The target is a PfkB family carbohydrate kinase from Bacillales.

Target sequence: MTVIFDPNLRRKLWTEDKARRILTEQSGLADIVLPGVAEGEFLFGTSDIKEIGQSFLGLGANLAIVKLGAKGAHYFSGSENARVPGFKVERVIDPIGAGDAFAAGFITGLIENLPLKDAVVRANGFGAMVTLVKGDVEGLPERMELEQFIGQASFEDVQR

Starting nanobody, numbered sequentially along the chain: QVQLVESGGGLVQPGGSLRLSCAASGFTFGNGLYGWYRQAPGKQRELVARFISGYGTDYADSVKGRFTISGDNAKNTVYLQMNSLKPEDTAVYYCNALAAYVGEGYTIKEYWGQGTQVTVSS

Predicted complex (target, then binder):
């Protein structure tokens, strides 16, 4: 069983101290983390993408995929690091759900045994496509369940 | 060349069922966001159902519980199963896809089918 954690900073709901403790602990229990730059800045005090990725690995993750919004994503493992460019979008119509779509693209890519880079390319694509459609996606209830889903995802080998 | 071809439309009695198909060619991976839209005479085109490969569906409130969108990656085809059809479901139904292209500098393109008529009438 592979544990995937997508930290989501919700400062409106938690104190900074509580959020920092929870996000740090959950990141240390996960095999793969999918943070944004804002979560990295919050937890580690830096906006340097390499430092953010290495810091999540230092917490115990085997793979960190730092989401860069329109610029794509940068993944970090013990054996390789690479930036994967984002998909060009002229106009964001609705950013809601982009993070969940990213996670779905990545997870489905792993289940299909795509090379890591290709799974991240798919993740970037799904995230970008969702920003081009209007409305509140039915997957938002499934987004709340994504944190529960992390423990149900099963991956036999994530080292490639 | 990317093509979306709808089929399965027709005339059906109220309470009946139809299954629409949208066959895609020119992009062969499950890297798309697919949807069905409809347009009744004199009305704006509206979302019916939307499918994000892997995790998400989105339905218009008027069709929830009656329509189901699904996909078959092996056939590069998206389906809309329409049950308990009502006269107000009468419309031209259009398939829509967003496709991601890496080889053109990481771009996303939108495609539409030509539409298939669904008529629900006594």
């Amino acid at each position: 069983m592979t544990v995937i954690f997508d930290p989501n900073l919700r400062r409106k709901l938690w104190t900074e101290d509580k959020a920092r403790r929870i996000l740090t602990e959950q990141s240390g229990l996960a095999d793969i983390v999918l943070p944004g730059v804002a979560e990295g800045e919050f937890l580690f005090g830096t906006s340097d993408i390499k430092e953010i990725g290495q810091s999540f690995l230092g917490l115990g993750a085997n793979l960190a995929i730092v989401k860069l919004g329109a610029k794509g994503a940068h993944y970090f493992s013990g054996s390789e690091n690479a930036r994967v460019p984002g998909f060009k979008v002229e106009r964001v119509i609705d950013p809601i759900g982009a993070g969940d779509a990213f996670a779905a693209g990545f997870i489905t890519g792993l289940i299909e045994n795509l090379p890591l880079k290709d799974a991240v390319v798919r993740a970037n694509g799904f995230g970008a496509m969702v920003t081009l459609v209007k409305g509140d996606v039915e997957g938002l209830p499934e987004r709340m369940e994504l944190e529960q889903f992390i423990g149900q995802a099963s991956f036999e080998d994530v080292q490639r | 060349q990317v093509q979306l071809v709808e089929s399965g439309g027709g005339l059906v009695q109220p309470g009946g069922s139809l299954r629409l198909s949208c066959a895609a060619s020119g992009f062969t991976f499950g890297n798309g966001l697919y949807g069905w839209y409809r347009q009744a005479p004199g009305k704006q085109r509206e979302l019916v159902a939307r499918f994000i490969s892997g995790y998400g569906t989105d339905y218009a409130d008027s069709v929830k519980g009656r329509f189901t969108i699904s996909g078959d990656n092996a056939k590069n085809t998206v389906y809309l199963q329409m049950n308990s059809l009502k006269p107000e479901d009468t419309a031209v139904y259009y398939c829509n896809a967003l496709a991601a292209y890496v080889g053109e500098g990481y771009t996303i393109k939108e495609y539409w089918g030509q539409g298939t008529q669904v008529t629900v009438s006594s």

Every structure and every effect on binding described here is a computed prediction, not a measurement.

## Variant 1: position 50

The mutation R50→G, in the binder's CDR2, sharply reduces predicted binding. The arginine lies against target V133 and hydrogen-bonds to the backbone of target K134. Glycine has no side chain to do either job, and the variant cannot be placed reliably on the target, which suggests that R50 anchors the binder to this loop. The starting design remains the template, the best design so far.

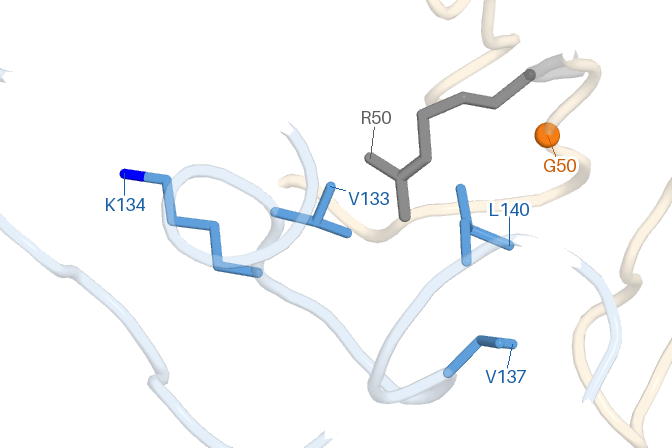
R50→G near target V133 and K134, with the old side chain in gray, the new residue in orange and target residues in blue. Throughout, dashed lines are the polar contacts of just the one model drawn; only those that persist from model to model count as bonds in the text.

## Variant 2: position 53

With S53→Y in CDR2, predicted binding is essentially unchanged. Serine only grazes target F126, whereas tyrosine rests against target T108 and F126 and hydrogen-bonds to E112. However, the binder shifts, and its L33 loses target V130 and V133. Gains and losses may cancel, and the template keeps serine.

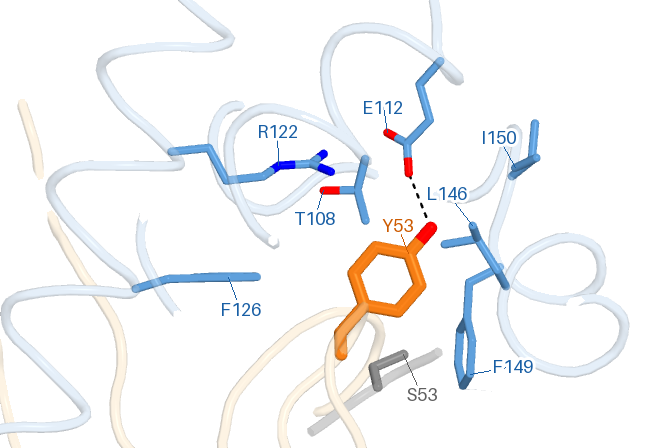
S53→Y near target T108, E112 and F126, with the old binder laid onto the new pose.

## Variant 3: position 58

Computed binding goes up with D58→H in CDR2. Aspartate contacts target V137, while histidine hydrogen-bonds to the backbone of target D136. Binder Y55 now reaches V137, and binder T57 forms a backbone-to-backbone hydrogen bond with target E138, although binder L33 loses target V133. Removing a negative charge beside the acidic D136 and E138 may help the chains approach. This variant becomes the template.

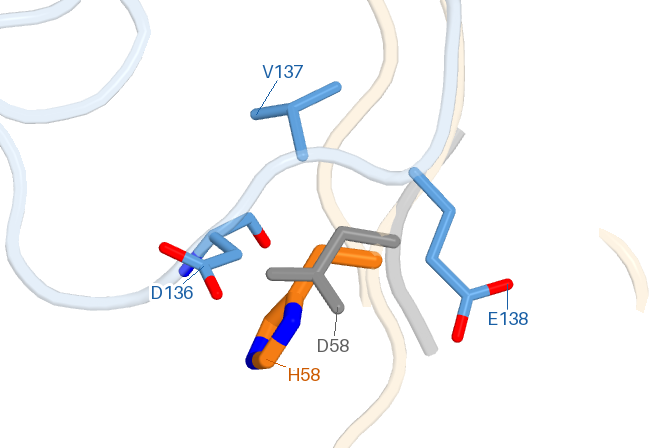
D58→H beside target D136, V137 and E138.

## Variant 4: position 106

Y106→L, in CDR3, is predicted to diminish binding greatly. Tyrosine sits against target P85 and F87, and its backbone hydrogen-bonds to that of target K88. With leucine, no dependable binding arrangement emerges. Flat aromatic rings suit proline and phenylalanine surfaces, so the ring may hold this stretch of CDR3 in place for backbone pairing. Y106 stays.

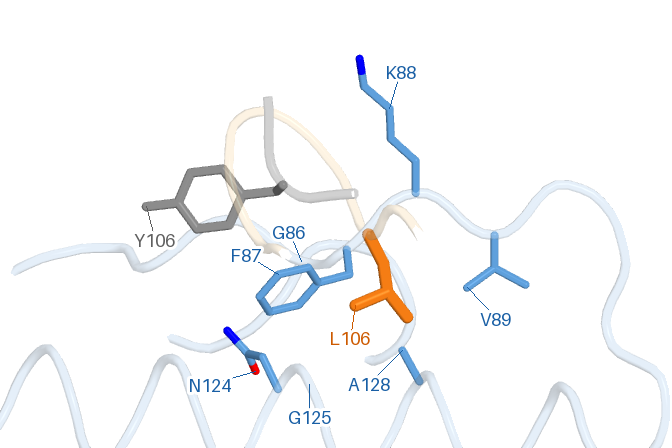
Y106→L near target G86, F87 and K88, with the variant laid onto the earlier design's pose.

## Variant 5: positions 102 and 105

Predicted binding is improved by the CDR3 pair V102→T and G105→E. Threonine, similar to valine in shape but more polar, keeps the contact with target F87 and gives up target V121. Glutamate lies along target K88, which glycine hardly reaches. An acid beside a lysine is a plausible source of the gain, but the two effects cannot be separated here. Both mutations enter the template.

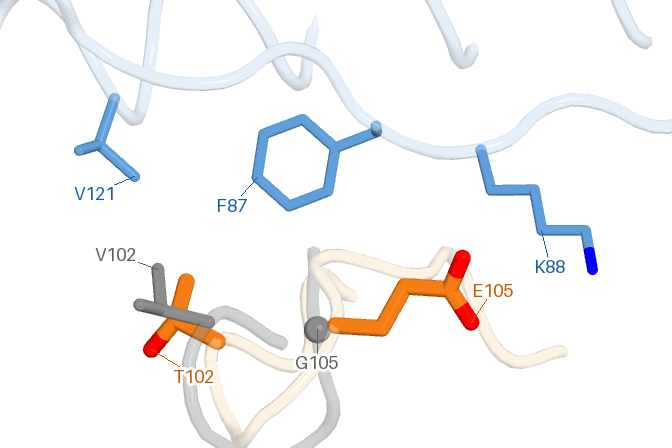
V102→T and G105→E with target F87, K88 and V121.

## Variant 6: position 55

Y55→V, in CDR2, leaves computed binding about level. Tyrosine contacts target D100, A101, A104 and V137. The much smaller valine keeps A104 and meets target F126 and L140 instead of the others. These alternative nonpolar partners may make up for the missing ring. The template retains tyrosine.

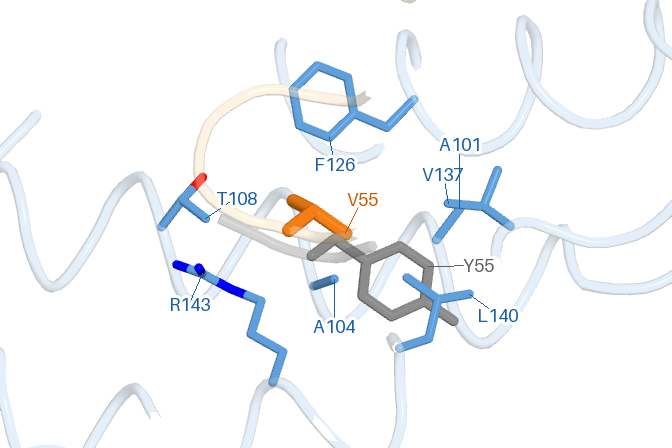
Y55→V among target A101, A104, F126, V137 and L140.

## Variant 7: position 55

Predicted binding is essentially unchanged by Y55→M. Methionine also keeps target A104, exchanging the tyrosine's other partners for target T108 and P141. Aromatic, branched and flexible side chains thus fare alike, suggesting a region with several ways to accommodate a hydrophobic group. The template is unaltered.

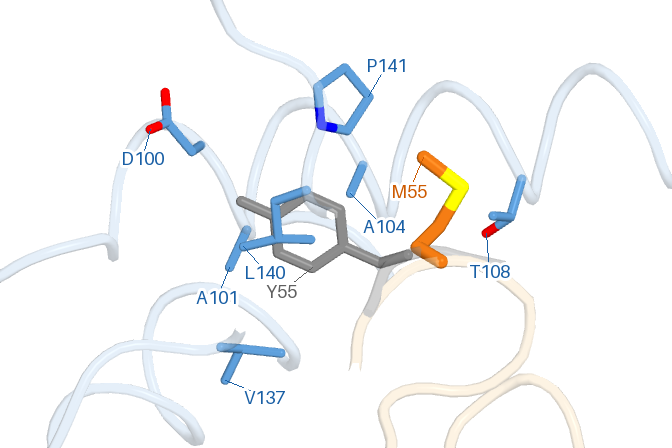
Y55→M among target A104, T108, V137 and P141.

## Variant 8: position 52

I52→L, in CDR2, is predicted to boost binding. Both isomers contact target F126, while nearby binder Y55 trades target A104 for V130. The contacts alone do not explain the gain. Moving the branch one carbon farther from the backbone may let the side chain fit the phenylalanine more comfortably. L52 is carried forward.

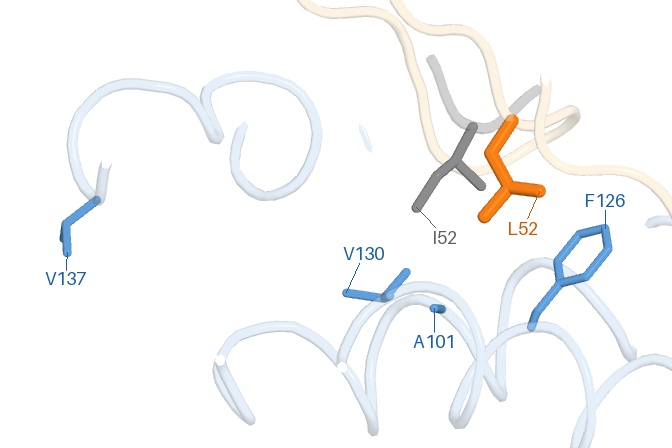
I52→L near target F126 and V130.

## Variant 9: positions 33 and 101

Computed binding goes down steeply with L33→R in CDR1 and Y101→T in CDR3. In the current template, L33 contacts target M129 and V133, but arginine only brushes M129. Binder Y101 has a marginal contact with target F87, and threonine has no lasting partner.

The binder shifts, giving its L52 and Y55 new partners, but its R50 leaves target V133, its Y55 leaves target D100, and its G30 backbone loses a hydrogen bond to target R122. A charge on a nonpolar patch is the likelier cause, though neither mutation is tested alone. Neither is kept.

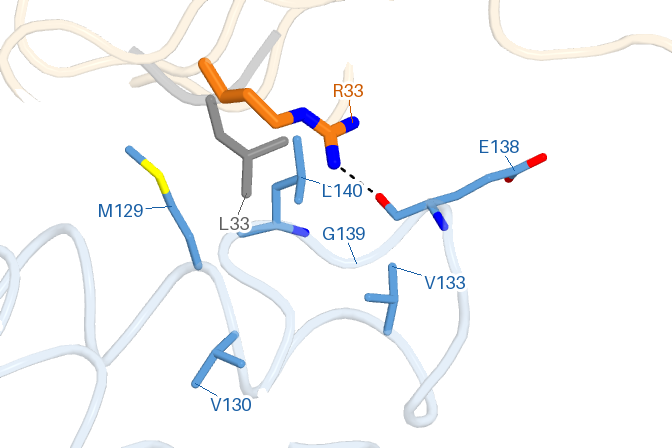
L33→R near target M129, V130 and V133.

## Variant 10: position 105

With E105→Y, predicted binding is reduced. The glutamate lies along target K88 and forms a salt bridge with it, whereas tyrosine makes no steady contact with the target. Binder Y55 regains target A104, evidently without compensating. This single mutation supports the idea that charge pairing matters more here than bulk. E105 stays.

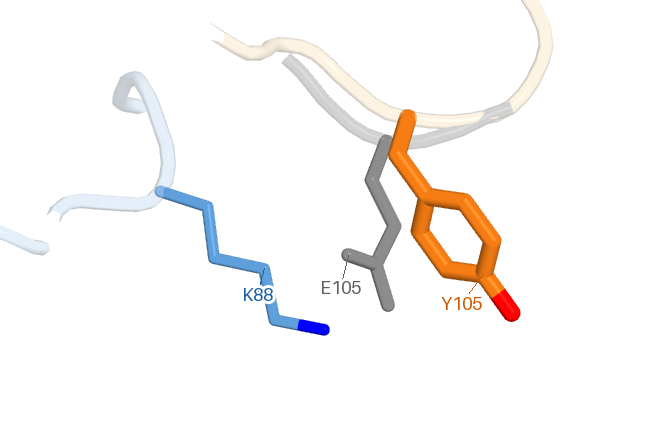
E105→Y beside target K88.

## Variant 11: positions 105 and 106

Combining E105→Y with Y106→W greatly reduces predicted binding. The salt bridge to target K88 is again lost. Tryptophan keeps the contacts of Y106 with target P85, F87 and V121 and the K88 backbone, and adds V84. Yet the binder moves: its L98 gains target L132, but its G30 loses the bond to target R122 and its Y55 loses target V130.

Because the drop exceeds that of E105→Y alone, the larger ring probably carries its own cost. The template keeps both original residues.

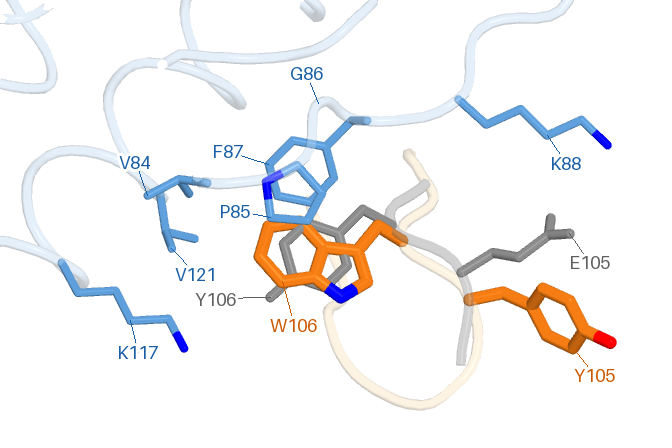
E105→Y and Y106→W with target V84, P85, F87, K88 and V121.

## Variant 12: positions 31 and 52

N31→V in CDR1, together with L52→M, is predicted to diminish binding. Asparagine hydrogen-bonds to target R122, while valine can only rest against R122 and F126. The neighboring backbone bond from binder G30 to R122 also disappears. Methionine keeps target F126 and adds M129, and binder Y55 picks up target A104.

Leaving the arginine without these polar partners may outweigh the added nonpolar contact, although methionine could share the blame. Both mutations are dropped.

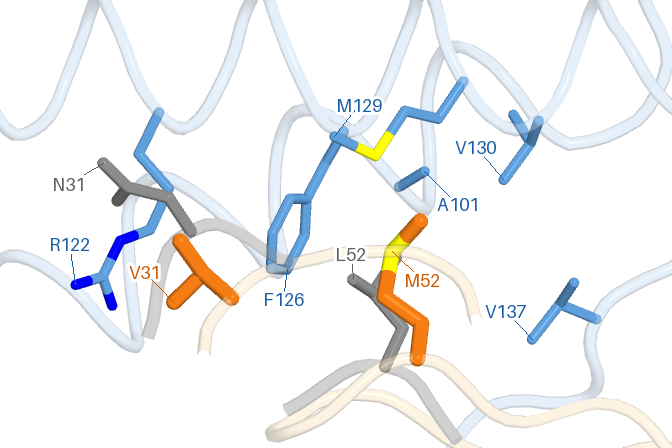
N31→V and L52→M with target R122, F126 and M129.

## Variant 13: position 33

Computed binding falls a long way with L33→W. Tryptophan keeps target M129 and exchanges V133 for F126 and V130, and the binder is displaced. Its I108 gains target V89 and a backbone bond to K88, but binder G30, L52 and Y55 lose target R122, F126 and V130, respectively.

The ring appears to crowd L52 off F126. Taken with the arginine variant, this suggests that the site suits a nonpolar side chain of moderate size. L33 stays.

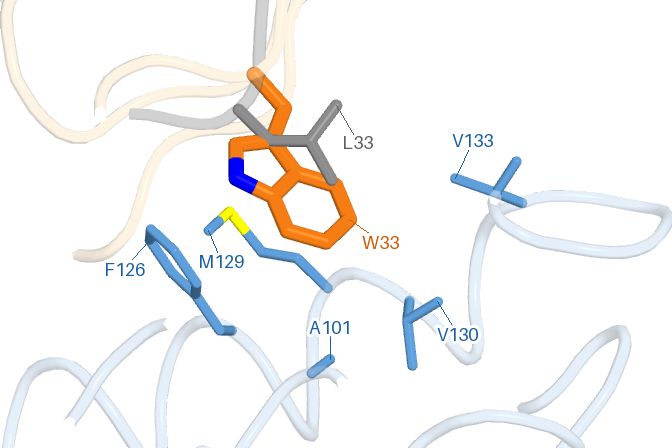
L33→W among target F126, M129, V130 and V133.

## Variant 14: positions 53 and 100

Predicted binding is improved by S53→I in CDR2 and A100→L in CDR3. Isoleucine settles against target T108 and F126, which serine hardly touches. Leucine keeps the alanine's contact with target F87 and extends to G125 and M129, where the glycine's lack of a side chain leaves room on the helix.

Each mutation seems to fill spare space without dislodging its neighbors, though their separate contributions are unknown. Both join the template.

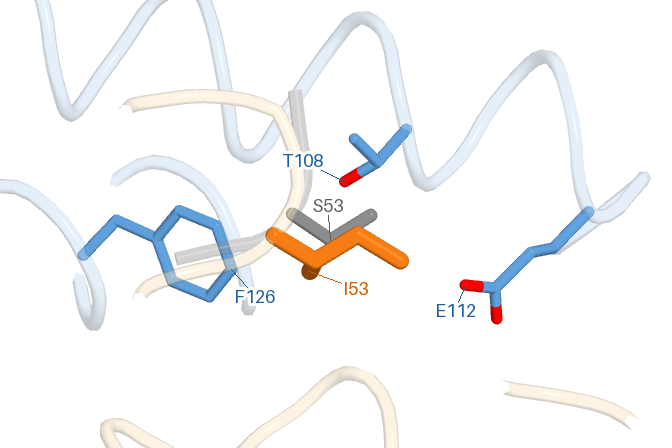
S53→I near target T108, E112 and F126.

## Variant 15: position 108

I108→W, in CDR3, causes computed binding to go down sharply. Isoleucine fits among target F87, A128, M129 and L132. Tryptophan keeps all of these and adds target K88 and V89, so lost contacts cannot explain the result. The rigid ring may simply be too large for the site. The template retains I108.

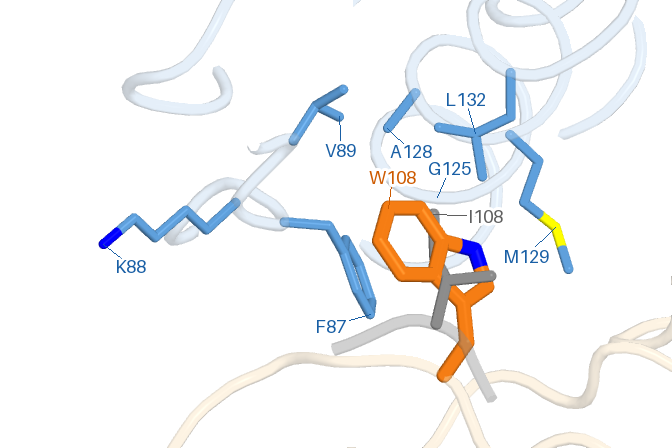
I108→W among target F87, K88, V89, A128, M129 and L132.

## Variant 16: positions 100 and 106

With L100→N and Y106→M, predicted binding is greatly reduced. The polar asparagine keeps target F87 and G125 but loses M129. Methionine preserves F87 and the backbone bond to target K88, but loses P85 and V121. Binder I53 also leaves target T108.

Both mutations thin the nonpolar contact around F87, and either could be responsible, although the earlier leucine variant also points to a need for the ring at 106. Neither is adopted.

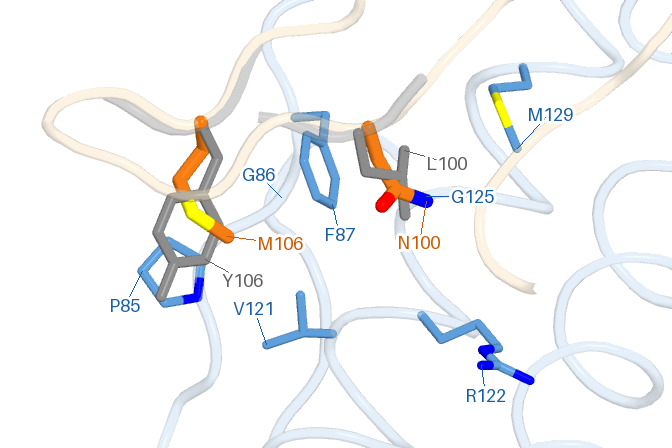
L100→N and Y106→M with target P85, F87, V121, G125 and M129.

## Variant 17: positions 32 and 58

G32→A in CDR1, paired with the reversion H58→D, leaves predicted binding about unchanged. Alanine, like glycine, only skims target M129. Aspartate gives up the histidine's contact with target G135 and its hydrogen bond to the D136 backbone, and merely grazes D136 and V137.

The contacts do not explain why this costs so little. Alanine may compensate, or histidine may matter less in this template than it did earlier. The template stands.

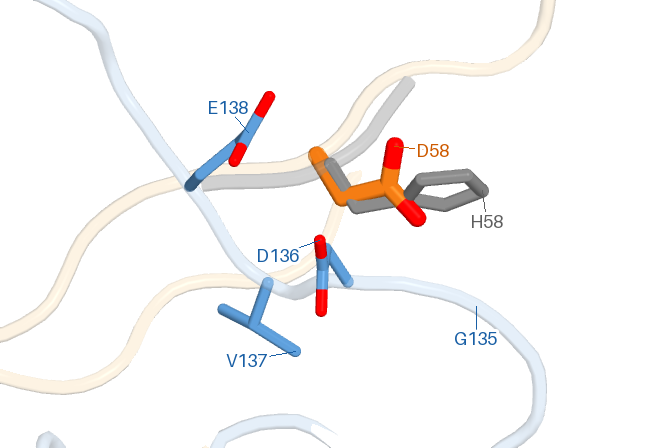
H58→D beside target G135, D136 and V137.

## The resulting design

The best design overall is variant 14, carrying I52→L, S53→I, D58→H, A100→L, V102→T and G105→E. Its predicted binding is far better than that of the starting nanobody, and its interface is modelled with confidence.

Final sequence: QVQLVESGGGLVQPGGSLRLSCAASGFTFGNGLYGWYRQAPGKQRELVARFLIGYGTHYADSVKGRFTISGDNAKNTVYLQMNSLKPEDTAVYYCNALALYTGEEYTIKEYWGQGTQVTVSS

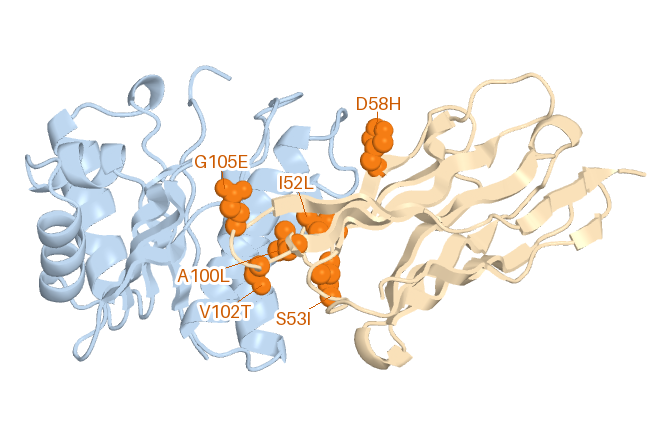
The whole final complex, with the target in pale blue, the binder in pale orange and the side chains that differ from the start as orange spheres.

## What the target asks of a binder

The predictions favor medium-sized aliphatic side chains over the target's nonpolar face. Binder L33, L100 and I108 gather around target M129, with the latter two also contacting F87, while binder L52 and I53 cover target F126. Position 106 favors tyrosine, with its ring against target P85, F87 and V121 and its backbone paired with K88. Position 55 is more permissive, accepting tyrosine, valine or methionine.

Around this core, the predictions favor arginine at binder position 50, against target V133, and hydrogen-bond partners for target R122 from binder G30 and N31. Glutamate at 105 is preferred to tyrosine near target K88, although their salt bridge is not a steady feature of the final model. Histidine at 58 suits the backbone of target D136, with an advantage that may depend on context.

The predictions disfavor stripping away the side chain at 50, replacing the tyrosine at 106, and putting tryptophan at 33 or 108. Charged or polar residues at 33 and 100 also look unfavorable, though that evidence comes from paired mutations. Added bulk is favored only where there is room for it and the neighboring contacts survive.